# Fitting an antibody to the aromatic pocket of a peptidylprolyl isomerase

A tryptophan, surrounded by tyrosines and phenylalanines, marks this site on a fungal (Dikarya) peptidylprolyl isomerase. Loops bearing prolines and charged side chains form the rim of the pocket. The binder was an antibody Fv.

Target: MLVQGVTVDIFEHGDREHYPKKNDIIVIHYDGFLLDPTQPDSKGSKVDSSHDRNEPFRTPICVGKVIKGWDEGIPQLSKGSKARLTITPDYGYGSRGFPPVIPPNASLIFDVELLDIK

Starting design: VH: EVQLVQSGAEVKKPGSSVKVSCKASGGIFSDYIYSWVRQAPGQGLEWMGAIKAEDGNTNYAQKFQGRVTITADESTSTAYMELSSLRSEDTAVYYCARKAEESQALEYWGQGTLVTVSS VL: NFMLTQPHSVSESPGKTVTISCTRSSGDIGKYVVQWYQQRPGSAPTTVIYENNKRPSGVPDRFSGSIDSSSNSASLTISGLKTEDEADYYCQSVMVLVFPMVFGGGTKLTVL

Predicted structure:
Amino acid sequence: MLVQGVTVDIFEHGDREHYPKKNDIIVIHYDGFLLDPTQPDSKGSKVDSSHDRNEPFRTPICVGKVIKGWDEGIPQLSKGSKARLTITPDYGYGSRGFPPVIPPNASLIFDVELLDIK
Amino acid sequence: EVQLVQSGAEVKKPGSSVKVSCKASGGIFSDYIYSWVRQAPGQGLEWMGAIKAEDGNTNYAQKFQGRVTITADESTSTAYMELSSLRSEDTAVYYCARKAEESQALEYWGQGTLVTVSS
Amino acid sequence: NFMLTQPHSVSESPGKTVTISCTRSSGDIGKYVVQWYQQRPGSAPTTVIYENNKRPSGVPDRFSGSIDSSSNSASLTISGLKTEDEADYYCQSVMVLVFPMVFGGGTKLTVL
């Protein structure tokens, strides 16, 4: 919910048993978008996707290797979950962005599927 | 003007470690991301990792995960790269580079530091 | 992870035009942007193209960059080739989420 910087909307709950913890390696598919309220589902331009690479993304979680919205949002998902993360700039790429792909002060939407936790 | 000045050449034995320094001038050190890129003799450029000077957050290429440590010292405006468990194939010129603020280009490069690993 | 593939070498005569390709193995090359670096022997690389087709100040306009989405490739084109253009050229691209960089294997340009 609010708070802070990431809102998590779960479309499909996973096993409700195995949740990511600090230093776990997550295996995840995602599609990332700029937030654009004028578009369906508020999805603006696509900025990144593991599907475009035909390979799930693997990363340690809760250790600052990904944006804060992921470090705080992904642990709310159990293995197998499908969800949408809505992320404010402070929990994303901030006032600097990731130019030219992500402009300054952009909010983001990630549709994710948590495939595995190692 | 921006300059990145690296420490001098080193000769190391296999199994040891090397720590290369990169002193930055020009601009505010903590505003930038610093990458380390190496180049073996006659070979191409290979990205090793980077550090965000503001918070010390690092990201390493998978090949070097576990052997490389990148750090930054704000008080001296210096970034460091330490590579452990050296092998002969680690012989290379090691560059530091500062990422541009508004692009993904490595805009400023240090002069390079030759590290030779031989028995 | 992805790879950037470049030809190992290209050669061409002074005054002519050369094109160096850079093919991305996965992900849309146009979305992640491409930089090109020139490296002369004994020197650190310098940027000749950033953001697919932009030139830093001081780089001659005979250097140009382009993207071909259908082949998922980028190209560096050097027209009016001069002997001083003889160098190694590297493409570079990124992944957004975690800030890694990937370089192509490099292309040695010989000016005959």

The structures and the effects of mutations all came from computational assessment of the interface, with nothing measured experimentally. H: and L: mark the antibody's heavy and light chains, and residues without a prefix are the target's. Numbering is sequential along each chain.

At the start, CDR-L3 placed L:Leu97 against Trp70, CDR-H3 met Phe98 and Pro99, CDR-H1 reached Arg96, and CDR-L1 lay along the stretch from Lys46 to Arg53.

## Around the rim

Trial 1 combined H:Lys52 to Asp in CDR-H2, L:Ser26 to Lys in CDR-L1 and L:Val96 to His in CDR-L3. H:Lys52 had no stable partner, and L:Ser26 rested on Arg53. L:Val96 touched Asp48, Phe98, Val101 and Ile102, with a backbone hydrogen bond to Tyr93.

The variant was predicted to bind more tightly and became the working design. H:Asp52 formed a salt bridge with Arg96, which also gained contact with H:Ile33 but lost its bridge to H:Asp31. L:His96 kept the Tyr93 bond and added one to the Val47 backbone, while L:Lys26 only grazed Glu55. Backbone bonds from L:Gly27 and L:Leu97 disappeared. Swapping a positive charge for a negative one beside an arginine plausibly helped, although the mutations were not separated.

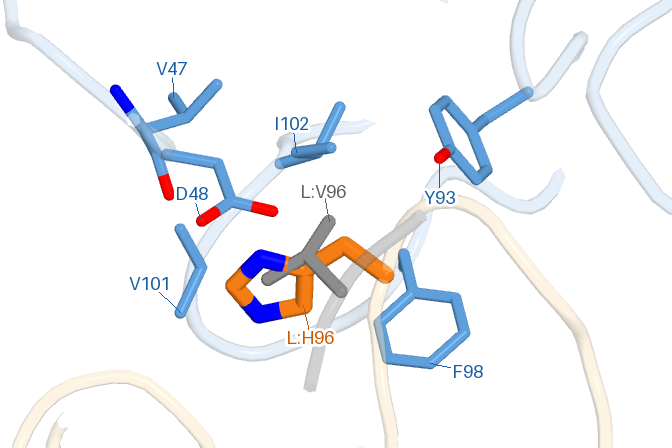
L:Val96 to His near Val47, Tyr93 and Phe98, with the old side chain gray, the new one orange and target residues blue. Dashes in these pictures mark polar contacts in a single prediction; the text counts only contacts that most of the models share.

Trial 2 changed H:Glu102 to Asp in CDR-H3 and L:Val98 to Thr in CDR-L3. The glutamate had brushed Pro99, and the valine had lain loosely by Phe57, Thr59, Lys65 and Val66. Predicted binding improved, and both were kept. H:Asp102 remained peripheral, whereas L:Thr98 settled against Phe57. Threonine has valine's shape but carries a hydroxyl, which may suit this partly polar edge.

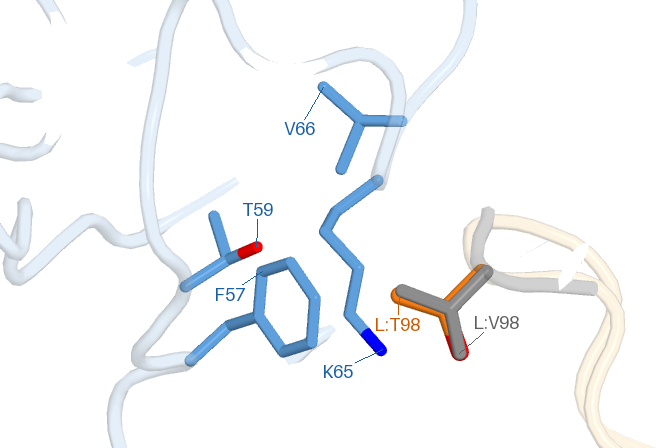
L:Val98 to Thr, with Phe57, Thr59, Lys65 and Val66.

## The pocket and the Phe98 loop

Trial 3 made H:Gln104 to Ile, L:Val94 to Ile and L:Leu97 to Ile. The first two had leaned on Phe98, with the glutamine also hydrogen-bonded to the Pro99 backbone. The leucine had sat among Tyr30, Phe57 and Trp70. This variant scored far below the working design and could not be placed reliably on the target. Isoleucine branches next to the backbone, which might fit the pocket poorly, but the loss of the glutamine's bond could also have mattered.

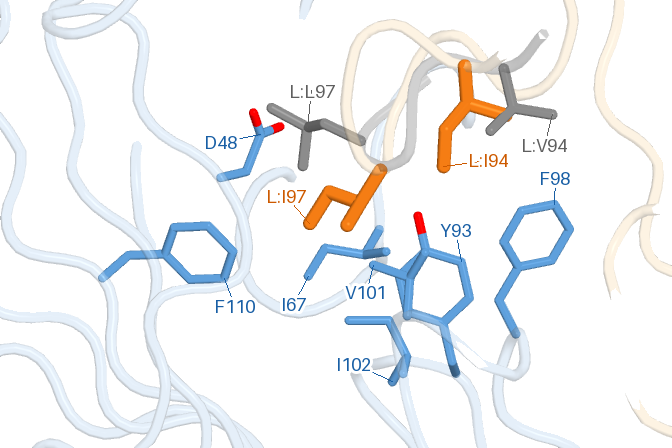
L:Leu97 to Ile and L:Val94 to Ile, with Ile67, Tyr93, Phe98 and Phe110.

Trial 4 paired H:Ser103 to Arg, at a position skimming Pro99, with L:Leu97 to Val in the aromatic pocket. It was expected to be a much weaker binder, again with no dependable binding mode. Valine is shorter than leucine and branched like isoleucine, so poor pocket filling is a reasonable guess, though the bulky arginine may share the blame.

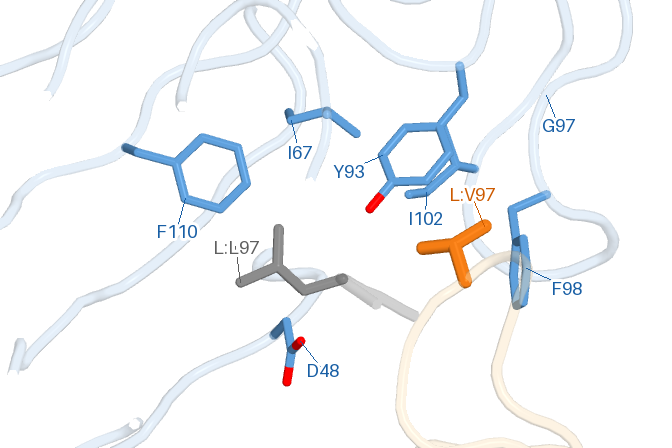
L:Leu97 to Val, overlaid on the earlier design's pose, with Ile67, Tyr93 and Phe110.

Trial 5 tried H:Gln104 to Pro, L:His96 to Val and L:Leu97 to Met. The glutamine had engaged Phe98 and Pro99, the histidine Tyr93, Phe98 and Val101, and the leucine the pocket's rings. Predicted binding was sharply reduced, and the working design stood. The modelled complex was too uncertain to read contacts from. Proline cannot make glutamine's hydrogen bond and might also have distorted CDR-H3.

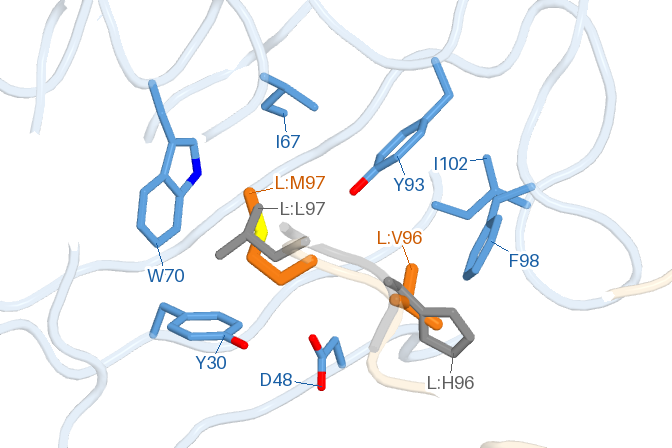
L:Leu97 to Met and L:His96 to Val, with Tyr30, Trp70, Tyr93 and Phe98.

Trial 6 repeated L:His96 to Val and L:Leu97 to Met, this time with L:Met95 to Asp, which replaced a side chain resting on Arg53. It scored above the working design, and all three were carried forward.

L:Met97 retained leucine's aromatic partners and reached Phe110 too, as might be expected of a flexible, sulfur-containing chain among rings. L:Val96 packed against Tyr93 while keeping its backbone bond. L:Asp95 sat near the like-charged Asp48, which does not explain a gain. The comparison casts suspicion on the proline in trial 5, although the two variants also differed at L:95.

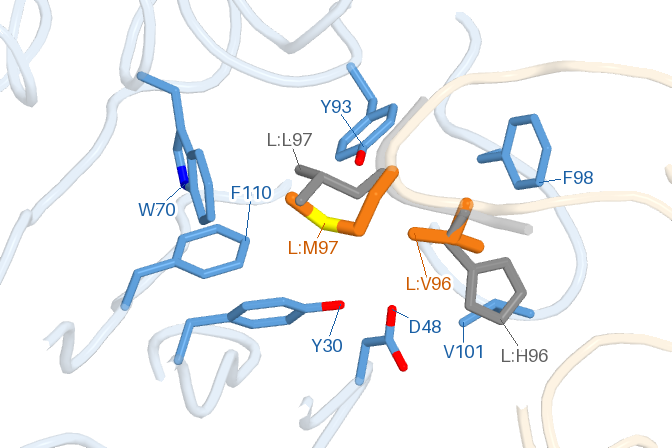
L:Leu97 to Met and L:His96 to Val, with Tyr30, Trp70, Tyr93 and Phe110.

Trial 7 introduced H:Tyr32 to Phe in CDR-H1, H:Ser103 to Thr and H:Gln104 to Leu. The first two had only grazed Arg96 and Pro99, respectively, while the glutamine held Phe98 and Pro99. The set was expected to reduce affinity and was dropped. The glancing contacts persisted and H:Leu104 still covered Phe98, but the Pro99 bond was gone and L:Phe99 slipped off Tyr93. Hydrophobic contact alone may therefore be insufficient at H:104.

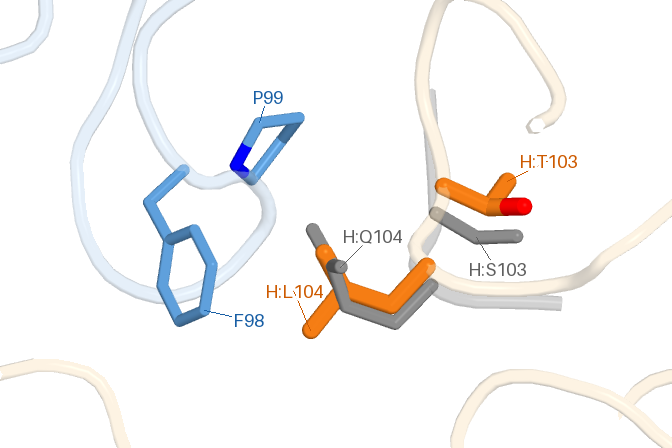
H:Gln104 to Leu and H:Ser103 to Thr, with Phe98 and Pro99.

## The charged residues bordering the pocket

Trial 8 took H:Asp52 to Lys and L:Tyr32 to Phe. The aspartate had paired with Arg96, and the CDR-L1 tyrosine had hydrogen-bonded to Asp48 and Arg53. The variant was predicted to bind far more weakly. Arg96 lost both that salt bridge and its contact with H:Ile33. L:Phe32 still lay against Asp48 but had no hydroxyl for bonding. Either loss could account for the drop, and neither mutation was kept.

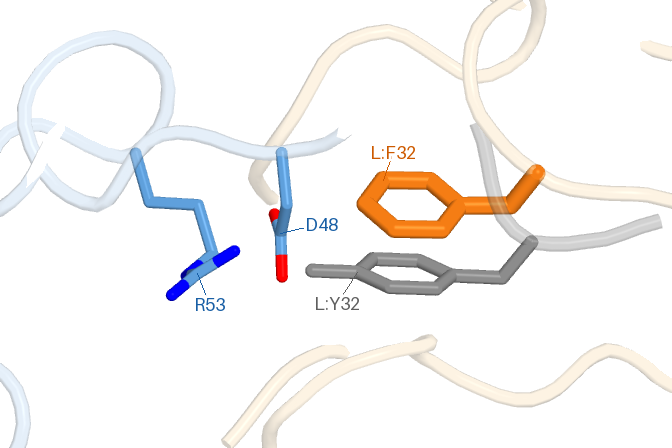
L:Tyr32 to Phe, with Asp48 and Arg53.

Trial 9 was a single mutation, L:Pro100 to Asp, at a CDR-L3 position with no lasting target contact. It was expected to enhance affinity greatly and joined the working design. The new carboxylate formed a salt bridge with Lys65. Packing also shifted: L:Thr98 met Lys65, L:Lys26 met Glu55, and L:Val96 traded Val101 for Asp48. The gain belongs to this mutation, probably through the charge pair and perhaps also through freeing the loop from proline's constraint.

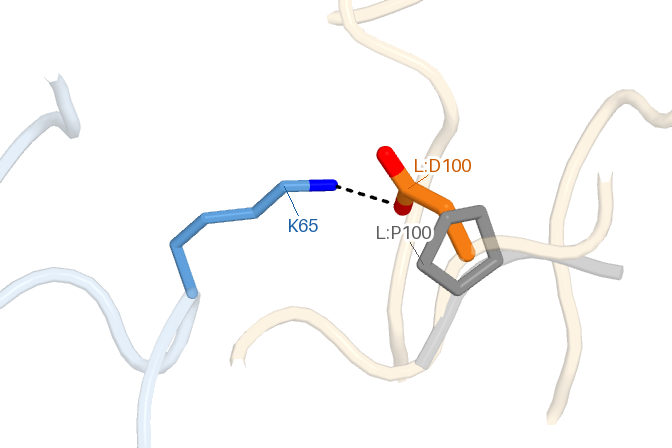
L:Pro100 to Asp, with Lys65.

Trial 10 combined L:Lys26 to Tyr, L:Lys31 to Tyr and L:Thr98 to Glu. L:Lys26 had bridged to Glu55. L:Lys31 had touched Val47 and paired with the target's Asp52, albeit near the positive Lys46, and L:Thr98 had contacted Phe57 and Lys65.

The result scored below the working design and was set aside. L:Tyr26 lay on Arg53, L:Tyr31 lay on Val47 and Val101, and L:Glu98 hydrogen-bonded to Thr59. However, the lysines' salt bridges vanished, as did the one from L:Asp100 to Lys65. The new contacts apparently did not repay the lost charge pairs.

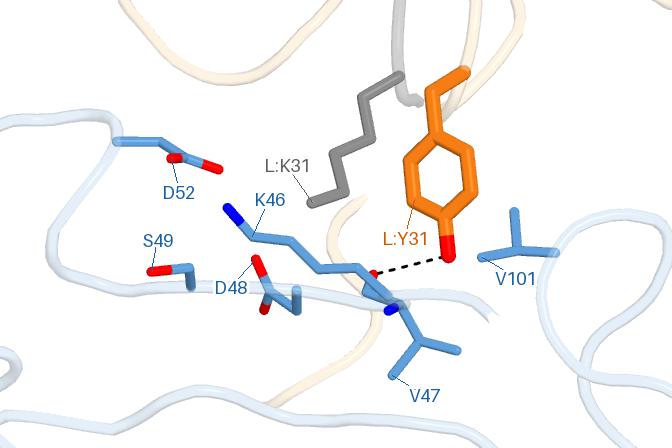
L:Lys31 to Tyr, with the target's Lys46, Val47, Asp52 and Val101.

Trial 11 made H:Asp52 to Tyr, L:Lys26 to Asp and L:Thr98 to Val, replacing the partners of Arg96, of Glu55, and of Phe57 and Lys65. Predicted binding was greatly reduced, so none was retained. H:Tyr52 packed against Arg96 and L:Asp26 against Arg53, neither with a salt bridge. Since L:Val98 kept threonine's contacts, the lost charge pairs seem the likelier cause.

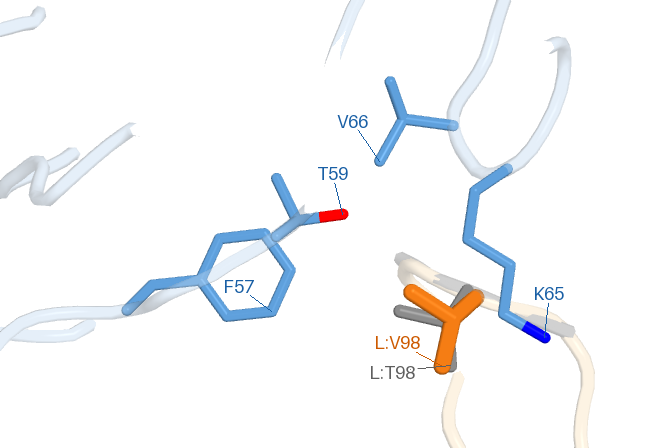
L:Thr98 to Val, with Phe57, Thr59, Lys65 and Val66.

## The CDR-L1 and CDR-H2 flanks

Trial 12 paired H:Asn57 to Lys, at a CDR-H2 position without a consistent partner, with L:Lys26 to Ser, which removed the partner of Glu55. Predicted binding was essentially unchanged, and the working design stayed. H:Lys57 found no firm contact, and L:Ser26 only brushed Arg53. Unless the two effects cancelled, the Glu55 bridge was worth little, which points toward H:Asp52 as the costly loss in trial 11.

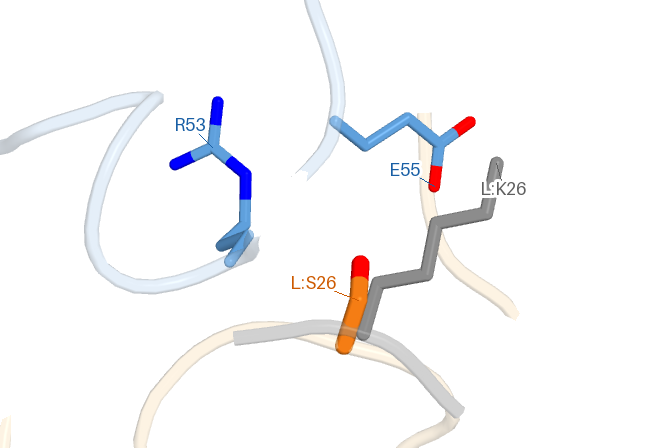
L:Lys26 to Ser, with Arg53 and Glu55.

Trial 13 tested H:Asn57 to Lys again, alongside L:Val33 to Gly in CDR-L1, where valine had rested on the target's Pro100. This variant was expected to be a stronger binder, and both mutations were adopted.

H:Lys57 lightly touched Gly64 and Val66. L:Gly33 hardly reached Pro100, and L:Glu51 lost contact with it. Meanwhile L:Lys31 and L:Tyr32 gained packing on Val101, the tyrosine giving up its packing on Asp48. Removing a side chain may have let CDR-L1 settle differently, though the glycine was never tested alone.

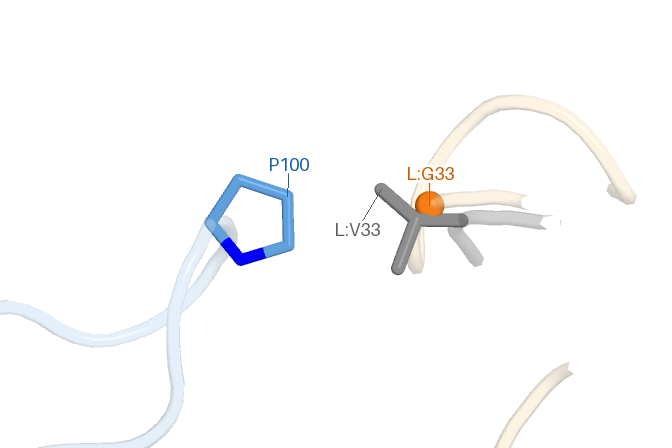
L:Val33 to Gly, with the target's Pro100.

Trial 14 changed only H:Lys57 to Asp, reversing the charge beside Gly64 and Val66. It scored about level with the working design and was not adopted. The aspartate had no persistent contact. Such indifference to charge suggests that the glycine supplied most of the gain in trial 13.

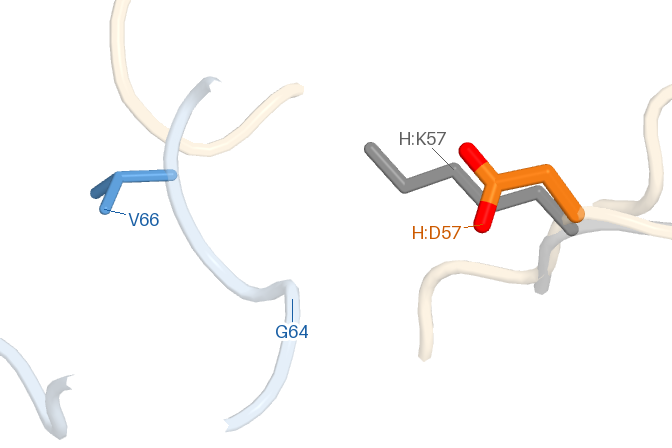
H:Lys57 to Asp, with Gly64 and Val66.

Trial 15 combined H:Asp52 to Arg, H:Asp102 to Thr and H:Ser103 to Glu. The first had bridged to Arg96, and the others had skimmed Pro99. The variant was predicted to bind much more weakly and was discarded. None of the new side chains held the target. Arg96 gained a bridge to H:Glu101 but also lost its contacts with H:Asp31, H:Ile33 and H:Glu54. The added arginine probably repelled it from its acidic niche.

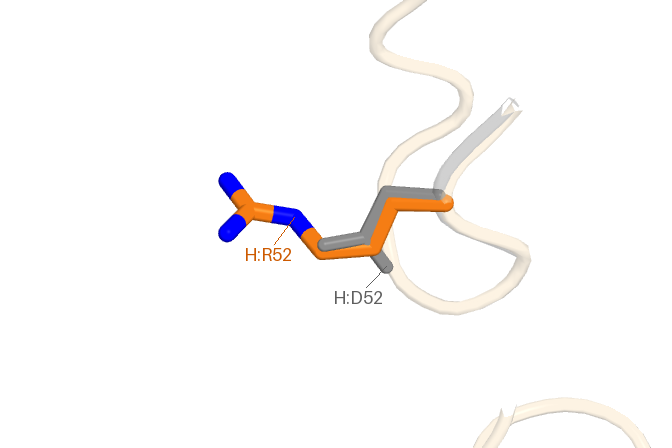
H:Asp52 to Arg, with the old binder overlaid on the new pose and no target residue near enough to draw.

## The whole interface

The best design was the one from trial 13, predicted to bind far more tightly than the start. It carried H:Asp52, H:Lys57, H:Asp102, L:Lys26, L:Gly33, L:Asp95, L:Met97, L:Thr98 and L:Asp100.

Final design: VH: EVQLVQSGAEVKKPGSSVKVSCKASGGIFSDYIYSWVRQAPGQGLEWMGAIDAEDGKTNYAQKFQGRVTITADESTSTAYMELSSLRSEDTAVYYCARKAEDSQALEYWGQGTLVTVSS VL: NFMLTQPHSVSESPGKTVTISCTRSKGDIGKYGVQWYQQRPGSAPTTVIYENNKRPSGVPDRFSGSIDSSSNSASLTISGLKTEDEADYYCQSVDVMTFDMVFGGGTKLTVL

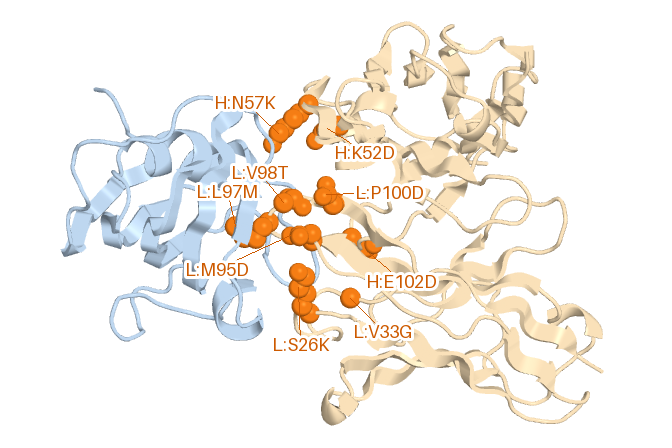
The final complex, with the target pale blue, the binder pale orange and side chains that differ from the start as orange spheres.

The predictions favor a hydrophobic CDR-L3 tip with acidic partners for the basic rim. Methionine or leucine at L:97 occupied the Trp70 pocket, while L:Val96 and L:Phe99 covered Tyr93 and Phe98. Aspartate at L:100, facing Lys65, was the one gain traced to a single mutation. Aspartate at H:52, facing Arg96, had consistent support, though always from combined mutations.

They also favor keeping the hydrogen-bonding side chains of H:Gln104 and L:Tyr32, with threonine at L:98 and probably glycine at L:33. H:57 and L:26 appeared more tolerant. The changes to avoid, judging from variants with several mutations each, are valine or isoleucine at L:97, a basic or aromatic residue at H:52, and nonpolar replacements for H:Gln104 or L:Tyr32.